# A minibinder against an archaeal PepSY domain-containing protein

The surface covered by the binder was mostly beta sheet, with exposed isoleucines among polar side chains, bordered by loops and the target's C-terminal tail. The target was a PepSY domain-containing protein from a Candidatus Woesearchaeota archaeon, and the binder was a 70-residue miniprotein. Every structure and binding effect described here was predicted by computation, not measured.

Target sequence: MLEFKQALSKLHASETFRDYQKKNASSYLTNSLHINEWQINYFSPKTHLITSFIINSKIDSKIKKKTLEAKNQKFPVLNKNKIHIDVEKALSNSVNNASSNELNKSNGVTIIIIQTENSIPVWNISIPTASLKVINIKVSAESGDILEKSEKSIIETR

Starting binder: QEKNLRILILIWQSGGKTKYKTFLFDEDSDEVIAAEEEGEASSVEEVIIKGMKLAATFGKNPPKIIELDL

Structure prediction before any mutation:
């Protein structure tokens, strides 16, 4: 798996991103997620749009539509210089904190989010299990500390 | 004042297909603010993954997902 800072450097070196920034000078990095590949999200306070960049062998860009509540929503800046612990270390810290039984129930899908929470960058790691539950672990990207661990059912049947 | 906005996803089976509809709702008032997307998926798991991706993109908490028995 490509490290986030490497994915971000690959994006910044691309002509696609350079052209985007020329038209969107006030935009900033707000968050990123990884399921099978990196999606890096930029927010434009001028347009209230999120532009998502997919990091693969080429850089694809997609413009997400503005929500009706976009100007009331807060999209914090994600400051890459505060990220001292990248994704592989964050995952390693998560595994060392998780039980063997929890790891054995994973079907290989891991959802990894990097975003600012309470003014610090946080790795939010979510592992869906076969029992329709999600194991969630939050790791400080500044220190590598485990900030939170939970398991929640996310589906209700009516 | 700030609203506690969250993604709501309704899932149901119809014609042997998994169908879904995605909403933005205010968790405090339990009121739907907008309808975002509807479609079909091959499984409930696919809908969960799509919903988590959408919520993360817009800086929201994980979606509330309700499977309807229709």
């Amino acid at each position: 798996m490509l490290e986030f800072k490497q994915a971000l450097s690959k994006l910044h070196a691309s002509e696609t991103f350079r052209d985007y920034q020329k038209k969107n000078a006030s935009s900033y990095l707000t968050n990123s997620l990884h399921i099978n590949e990196w999606q890096i999200n930029y927010f434009s306070p001028k347009t209230h749009l999120i532009t998502s960049f997919i990091i693969n062998s080429k850089i694809d860009s997609k413009i997400k539509k503005k929500t009706l509540e976009a100007k009331n929503q807060k999209f914090p800046v994600l400051n890459k210089n505060k990220i001292h612990i990248d994704v592989e270390k964050a995952l390693s810290n998560s595994v060392n904190n998780a039980s063997s039984n929890e790891l054995n129930k994973s079907n290989g899908v891991t959802i990894i989010i990097i975003q600012t929470e309470n003014s610090i960058p946080v790795w939010n790691i979510s592992i869906p299990t076969a029992s329709l539950k999600v194991i969630n672990i939050k790791v400080s990207a500044e220190s590598g500390d485990i900030l939170e661990k939970s398991e929640k059912s996310i589906i209700e049947t009516r | 004042q700030e609203k506690n906005l969250r993604i709501l996803i309704l899932i149901w089976q119809s014609g042997g297909k998994t169908k879904y509809k995605t909403f933005l709702f205010d968790e405090d008032s339990d009121e739907v603010i907008a309808a975002e997307e509807e479609g079909e998926a091959s499984s409930v798991e696919e809908v969960i993954i799509k919903g988590m991706k959408l919520a993360a993109t817009f800086g929201k908490n994980p979606p509330k997902i309700i499977e309807l028995d229709l």

At the start, the binder's helix lay across target I35, V109, I111 and I113, while its fourth strand paired with the tail through backbone hydrogen bonds to target E156 and R158. Each candidate was compared with the parent sequence, meaning the best design up to that point.

## A34->Y

Binder A34, in the third strand, had no steady contact with the target. The tyrosine candidate was about as likely to bind as the parent sequence, by the model. The ring found no lasting partner, so its added surface probably went unused.

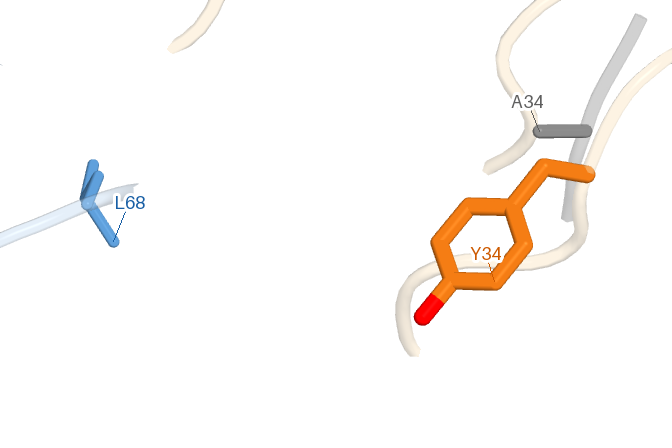
The A34->Y swap near target L68, with the old side chain in gray, the new one in orange and target residues in blue. Each close-up shows one of several predicted models, with close polar atoms joined by dashes; the text counts only contacts that most of the models share.

## E67->T

In the fourth strand, binder E67 made backbone hydrogen bonds with target E156 and R158. Threonine left the predicted binder no better and no poorer. It kept that pairing and added hydrogen bonds to target T157 and the E156 backbone, which may have gained little over bonds to water.

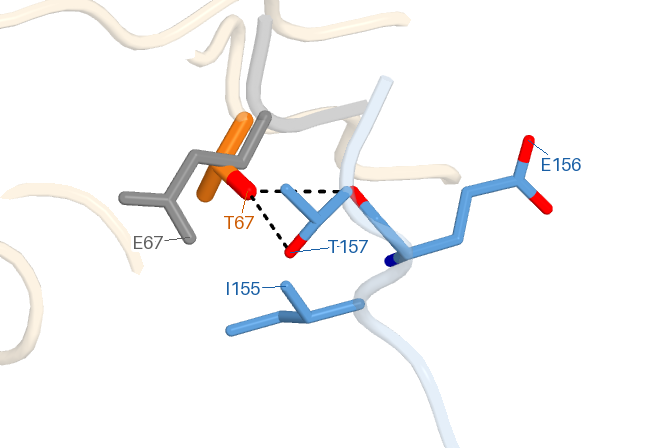
The E67->T swap with target I155, E156 and T157.

## G59->A

Binder G59, in the loop after the helix, only grazed target N31, F75 and Q115. With alanine, the candidate underperformed in silico. It could not be placed on the target with confidence, leaving no contacts to interpret. A nonpolar methyl group may have suited this loop's shape or its partly polar surroundings badly.

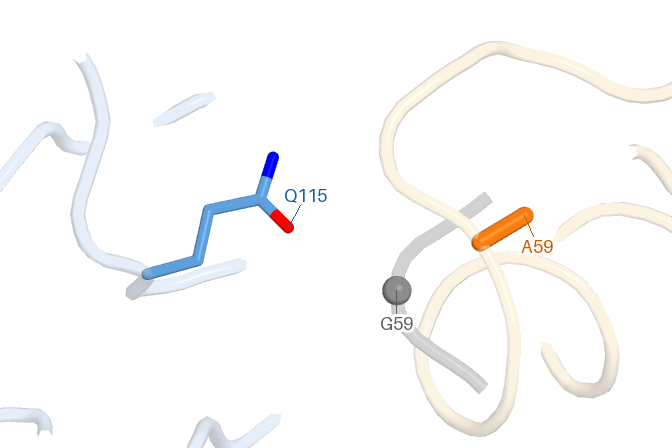
The G59->A swap beside target Q115.

## E36->W

Binder E36 sat in the third strand without a regular target partner. Tryptophan performed on a par with it in silico. Even this large side chain made no steady contact, suggesting that the position lay outside the working interface.

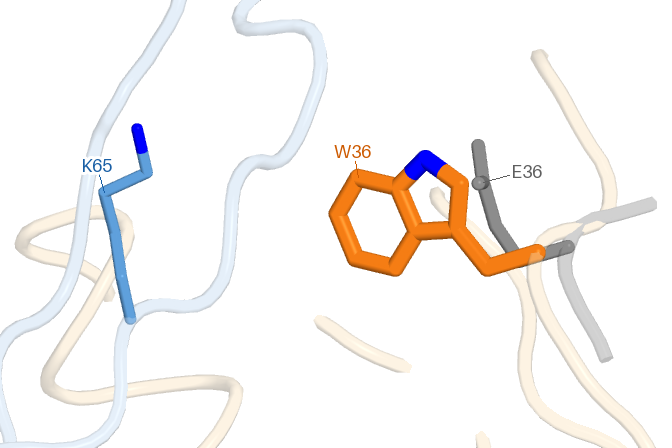
The E36->W swap near target K65.

## M52->Y

From the helix, binder M52 rested against target I111. The tyrosine version was an equally good predicted binder. Its ring also lay on I111, while binder A56 gained target L33 and binder F58 lost target I50. The patch apparently accepted either a flexible or an aromatic side chain as cover.

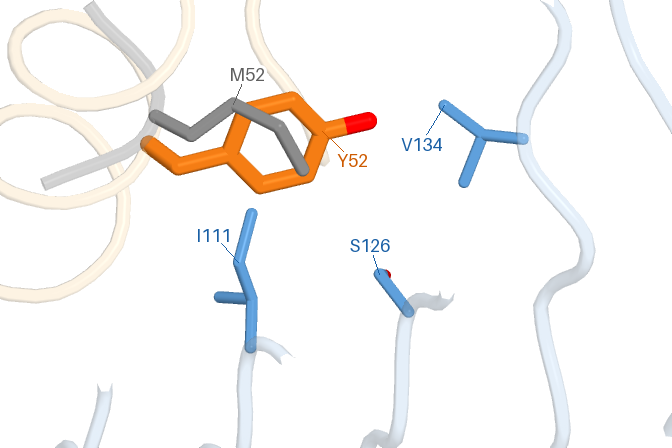
The M52->Y swap with target I111, S126 and V134.

## K60->A

Binder K60, a loop residue, hydrogen-bonded to target Q73. Trimming it to alanine made the candidate neither more nor less likely to bind, by the model. The bond disappeared, binder F58 left target I50, and binder K64 moved away from target R158. Meanwhile binder L5 reached target Q73 and binder E45 bonded to target N107. The lysine's bond seemed dispensable, or was offset by these shifts.

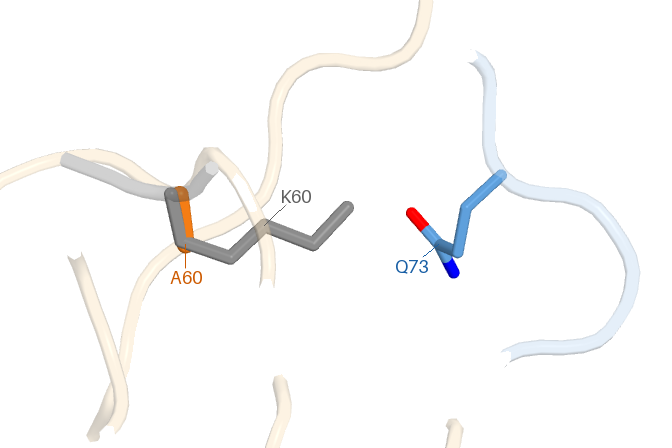
The K60->A swap beside target Q73.

## K64->R

Binder K64, in the fourth strand, lay near the like charge of target R158. In silico, arginine matched the parent sequence. It formed a salt bridge with target E156 but stayed close to R158, so the attraction probably came with continued repulsion.

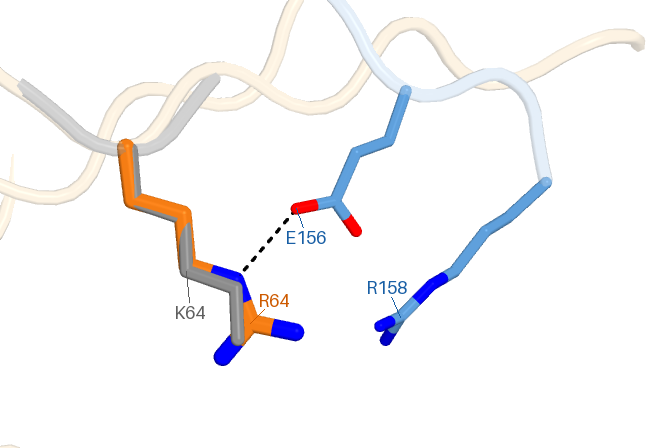
The K64->R swap with target E156 and R158.

## I33->K + E45->W

Binder I33, in the third strand, had no steady target contact, and binder E45, in the helix, brushed target V109. Together the swaps gave a comparable predicted binder. K33 found no partner, whereas W45 settled against target P128, L132 and I154. The contacts did not explain why this extra packing brought no gain, and one swap could have masked the other.

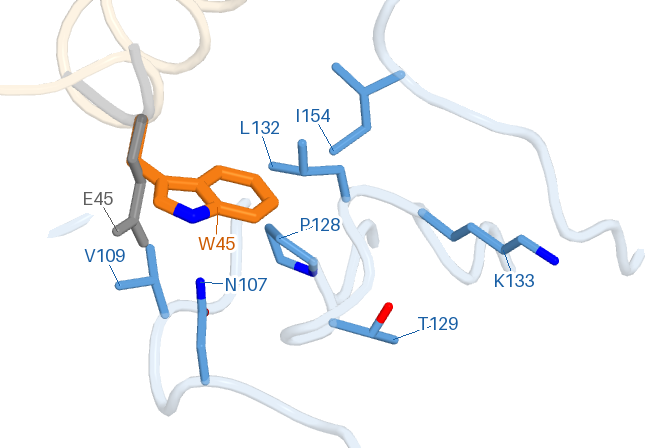
The E45->W swap with target N107, V109, P128, L132 and I154.

## E67->D

This swap shortened binder E67, whose backbone paired with target E156 and R158. The likelihood of binding, by the model, hardly moved. D67 only skimmed target I155 and E156, and both it and binder D69 lost their backbone bonds to the tail. Binder K64 shifted from target R158 onto E156, and binder F58 lost target I50. The far end of the strand pairing therefore appeared to contribute little.

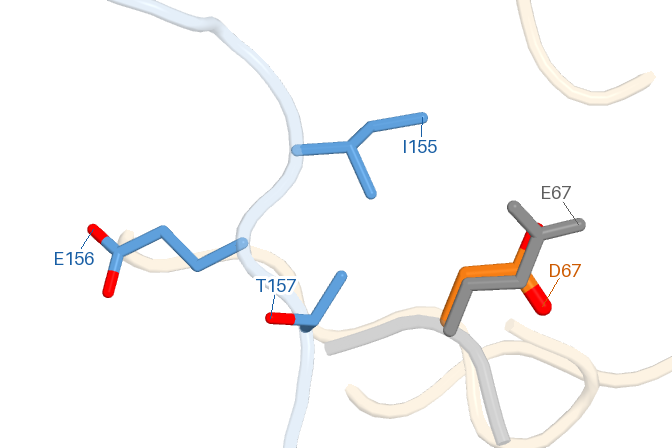
The E67->D swap with target I155, E156 and T157.

## I65->V

Binder I65, in the fourth strand, leaned on target I155 and paired with the backbone of target E156. Valine neither outperformed nor underperformed it in silico. V65 kept both contacts and added packing and backbone bonding with target I154, while binder M52 reached target V134 and binder A56 reached target L33. Both residues are beta-branched and favor strands, which may explain their equivalence.

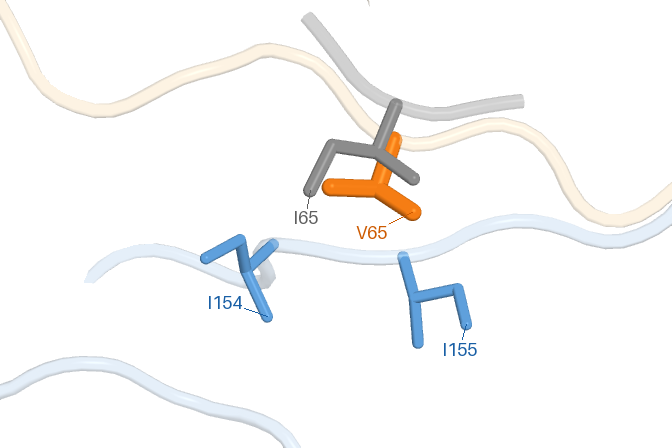
The I65->V swap with target I154 and I155.

## L68->F

Binder L68, further along that strand, made only glancing contact with target R158. As a predicted binder, the phenylalanine candidate was level with the parent sequence. Its ring lay against R158, but packing on a probably mobile terminal residue seemed to be worth little.

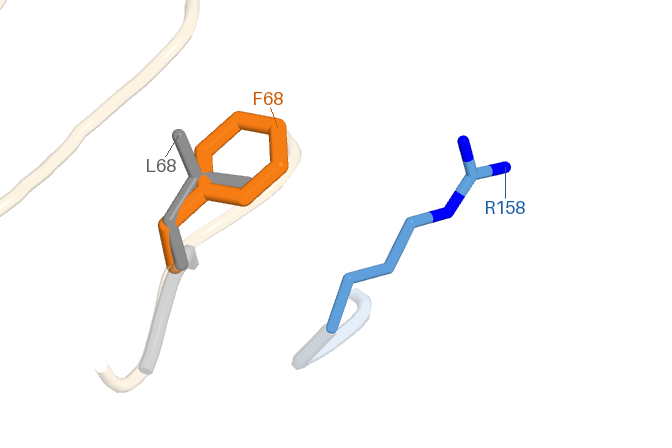
The L68->F swap beside target R158.

## E36->M

Binder E36, with no lasting hold on the target, was next exchanged for methionine. In silico performance stayed about the same. The flexible side chain found no partner either, and removing the negative charge had no evident effect.

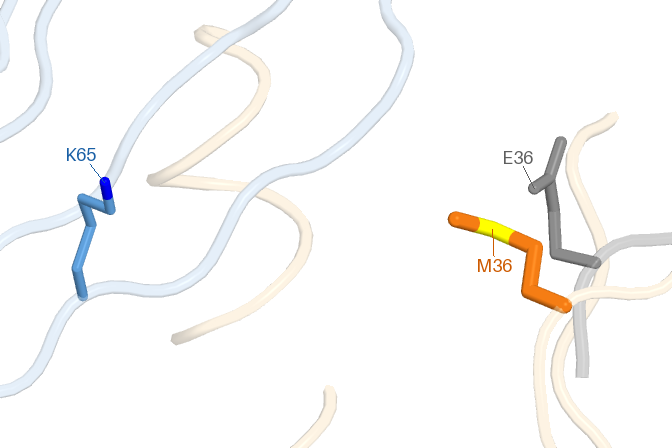
The E36->M swap near target K65.

## E36->L

Leucine then replaced the same unengaged binder glutamate. This candidate was roughly as likely to bind, by the model, as the parent sequence. L36 made no steady contact. Elsewhere, binder L5 met target Q73, binder E45 bonded to target N107, and binder T57 replaced F58 against target I50. Three hydrophobic residues had now left position 36 disengaged, probably because it was poorly placed to reach the target.

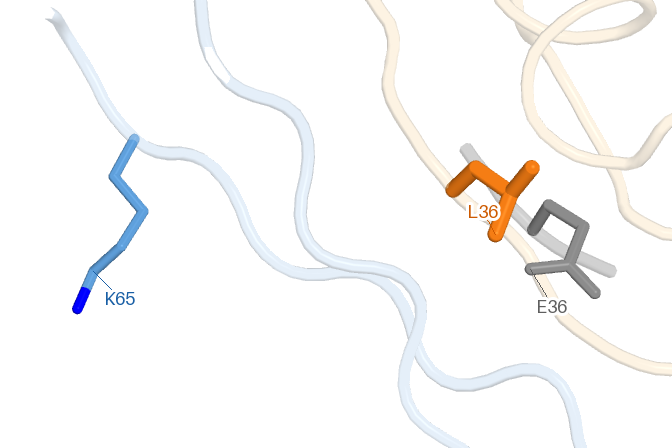
The E36->L swap near target K65.

## G59->N

Binder G59, lightly touching target N31, F75 and Q115, became asparagine. The result was a similar predicted binder. N59 nestled against target F75, and binder F58 lost target I50. The loop thus had room for a side chain. Asparagine is polar and adopts glycine-like backbone angles more readily than alanine, and either property could explain why it was tolerated.

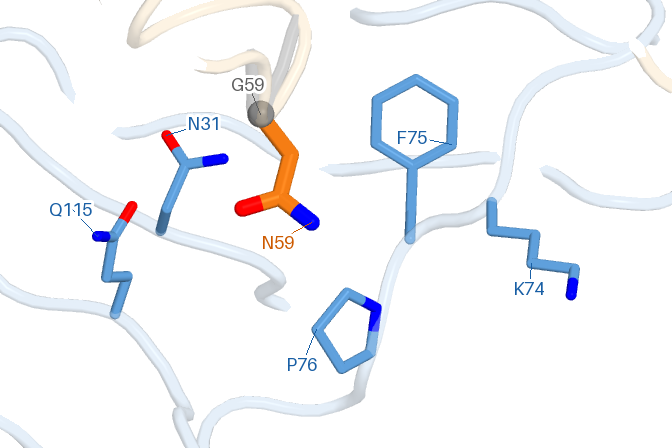
The G59->N swap with target N31, F75, P76 and Q115.

## R6->K + E67->L

Binder R6, in the first strand, had no steady target contact, while binder E67 paired with the backbone of target E156 and R158. The double swap outperformed the starting design in silico and became the parent sequence.

K6 likewise had no partner, and L67 kept the backbone bonds. Binder E45 gained packing and a hydrogen bond with target N107, binder M52 reached target V134, and binder K60 released target Q73. Leucine may have steadied the strand, but the contacts offered no clear explanation, and neither swap was tested alone.

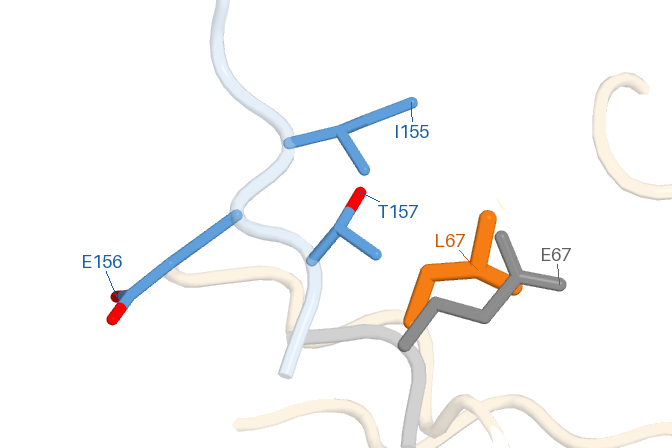
The E67->L swap with target I155, E156 and T157.

## G16->N + A56->P

Binder G16 lay in a loop with no regular target contact, and binder A56, in the helix, fitted against target L33 and I113. This candidate was far less likely to bind, by the model, and had no reliable position on the target. Proline lacks the backbone NH that a helix needs and could have distorted this contact site. Losing the loop glycine could also have harmed the fold, so the blame could not be assigned.

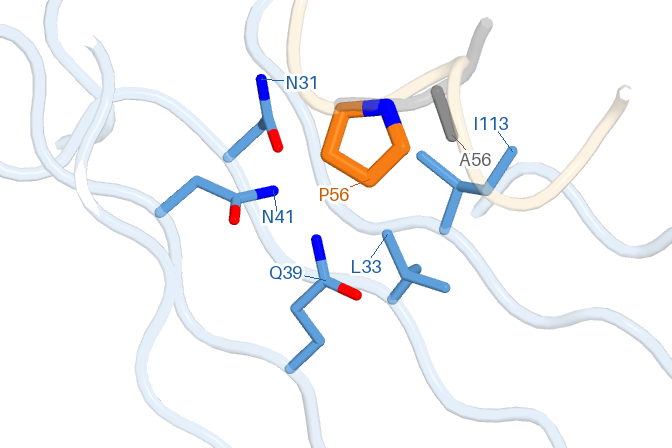
The A56->P swap, laid onto the pose of the parent sequence, with target N31, L33, Q39, N41 and I113.

## K53->R

Binder K53 stretched from the helix across target L33 and I35. Arginine made a better predicted binder and was carried forward alongside K6 and L67. R53 preserved the packing and added a hydrogen bond to target Q39, although binder E45 lost its bond to target N107. The likely advantage was a side chain that covered the hydrophobic pair with its stem while offering a broader hydrogen-bonding tip.

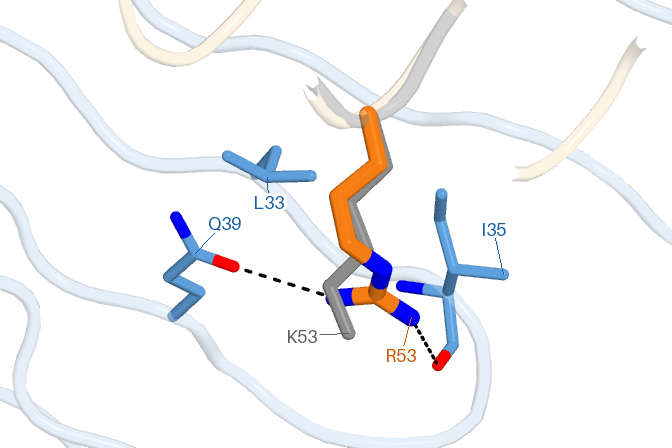
The K53->R swap with target L33, I35 and Q39.

## G59->D

In this parent sequence, binder G59 made slight contact with target N31 and Q115. With aspartate the candidate was more likely to bind, by the model, and the swap was kept. D59 hydrogen-bonded to target N31, packed against target Q115 and bonded to it through its own backbone.

The whole binder also shifted. Its K6 formed a salt bridge with target E156, though near the like-charged R158, and its E27 approached the like-charged E156. Binder R53 lost target L33 and Q39, and binder T57 lost target I50. Aspartate probably shared asparagine's fit to the loop while better accepting hydrogen bonds from the target's amides. However, asparagine had been tried on an earlier parent sequence, and the shift may itself have contributed.

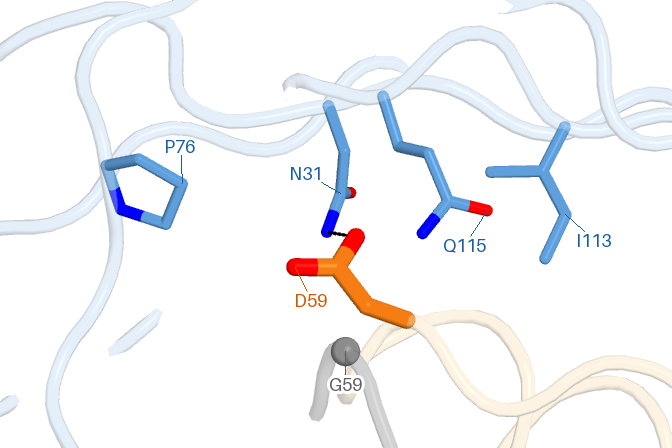
The G59->D swap with target N31, P76, I113 and Q115.

## The best design and what the target wants

The best design carried R6->K + K53->R + G59->D + E67->L. It far outperformed the starting design in silico, and its interface was modelled with confidence.

Final binder: QEKNLKILILIWQSGGKTKYKTFLFDEDSDEVIAAEEEGEASSVEEVIIKGMRLAATFDKNPPKIILLDL

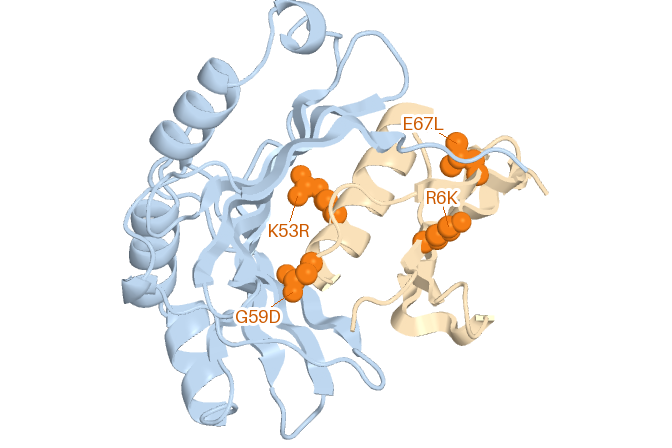
The final complex, with the target in pale blue, the binder in pale orange and side chains that differ from the start as orange spheres.

The predictions favored hydrophobic cover at the center. Binder I48 lay on target I155, M52 on target I111 and I154, and the small A56 on target L33 and I113. Binder F58 spread over target L68, A70, Q73 and F75. Position 53 did best with arginine, which ended up packing on target I35 and bonding to its backbone.

Beside this core, the predictions favored short polar side chains, particularly aspartate at binder position 59, facing target N31 and Q115. Binder T57 bonded to target N31 and Q39, and binder N61 to target N124, S126 and N136, with binder P62 packed alongside. Those three were never varied.

Along the tail, the modelled interface relied on a beta-branched residue at binder position 65, pairing with target I154 and E156. Binder K6 and E27 formed salt bridges with target E156 and R158 respectively, though each also faced a like charge. Lysine at 6 and leucine at 67 were supported only as a pair.

The predictions argued against alanine at binder position 59 and against combining proline at 56 with asparagine at 16. Larger or more hydrophobic side chains at binder positions 34, 36 and 68 brought no computed benefit.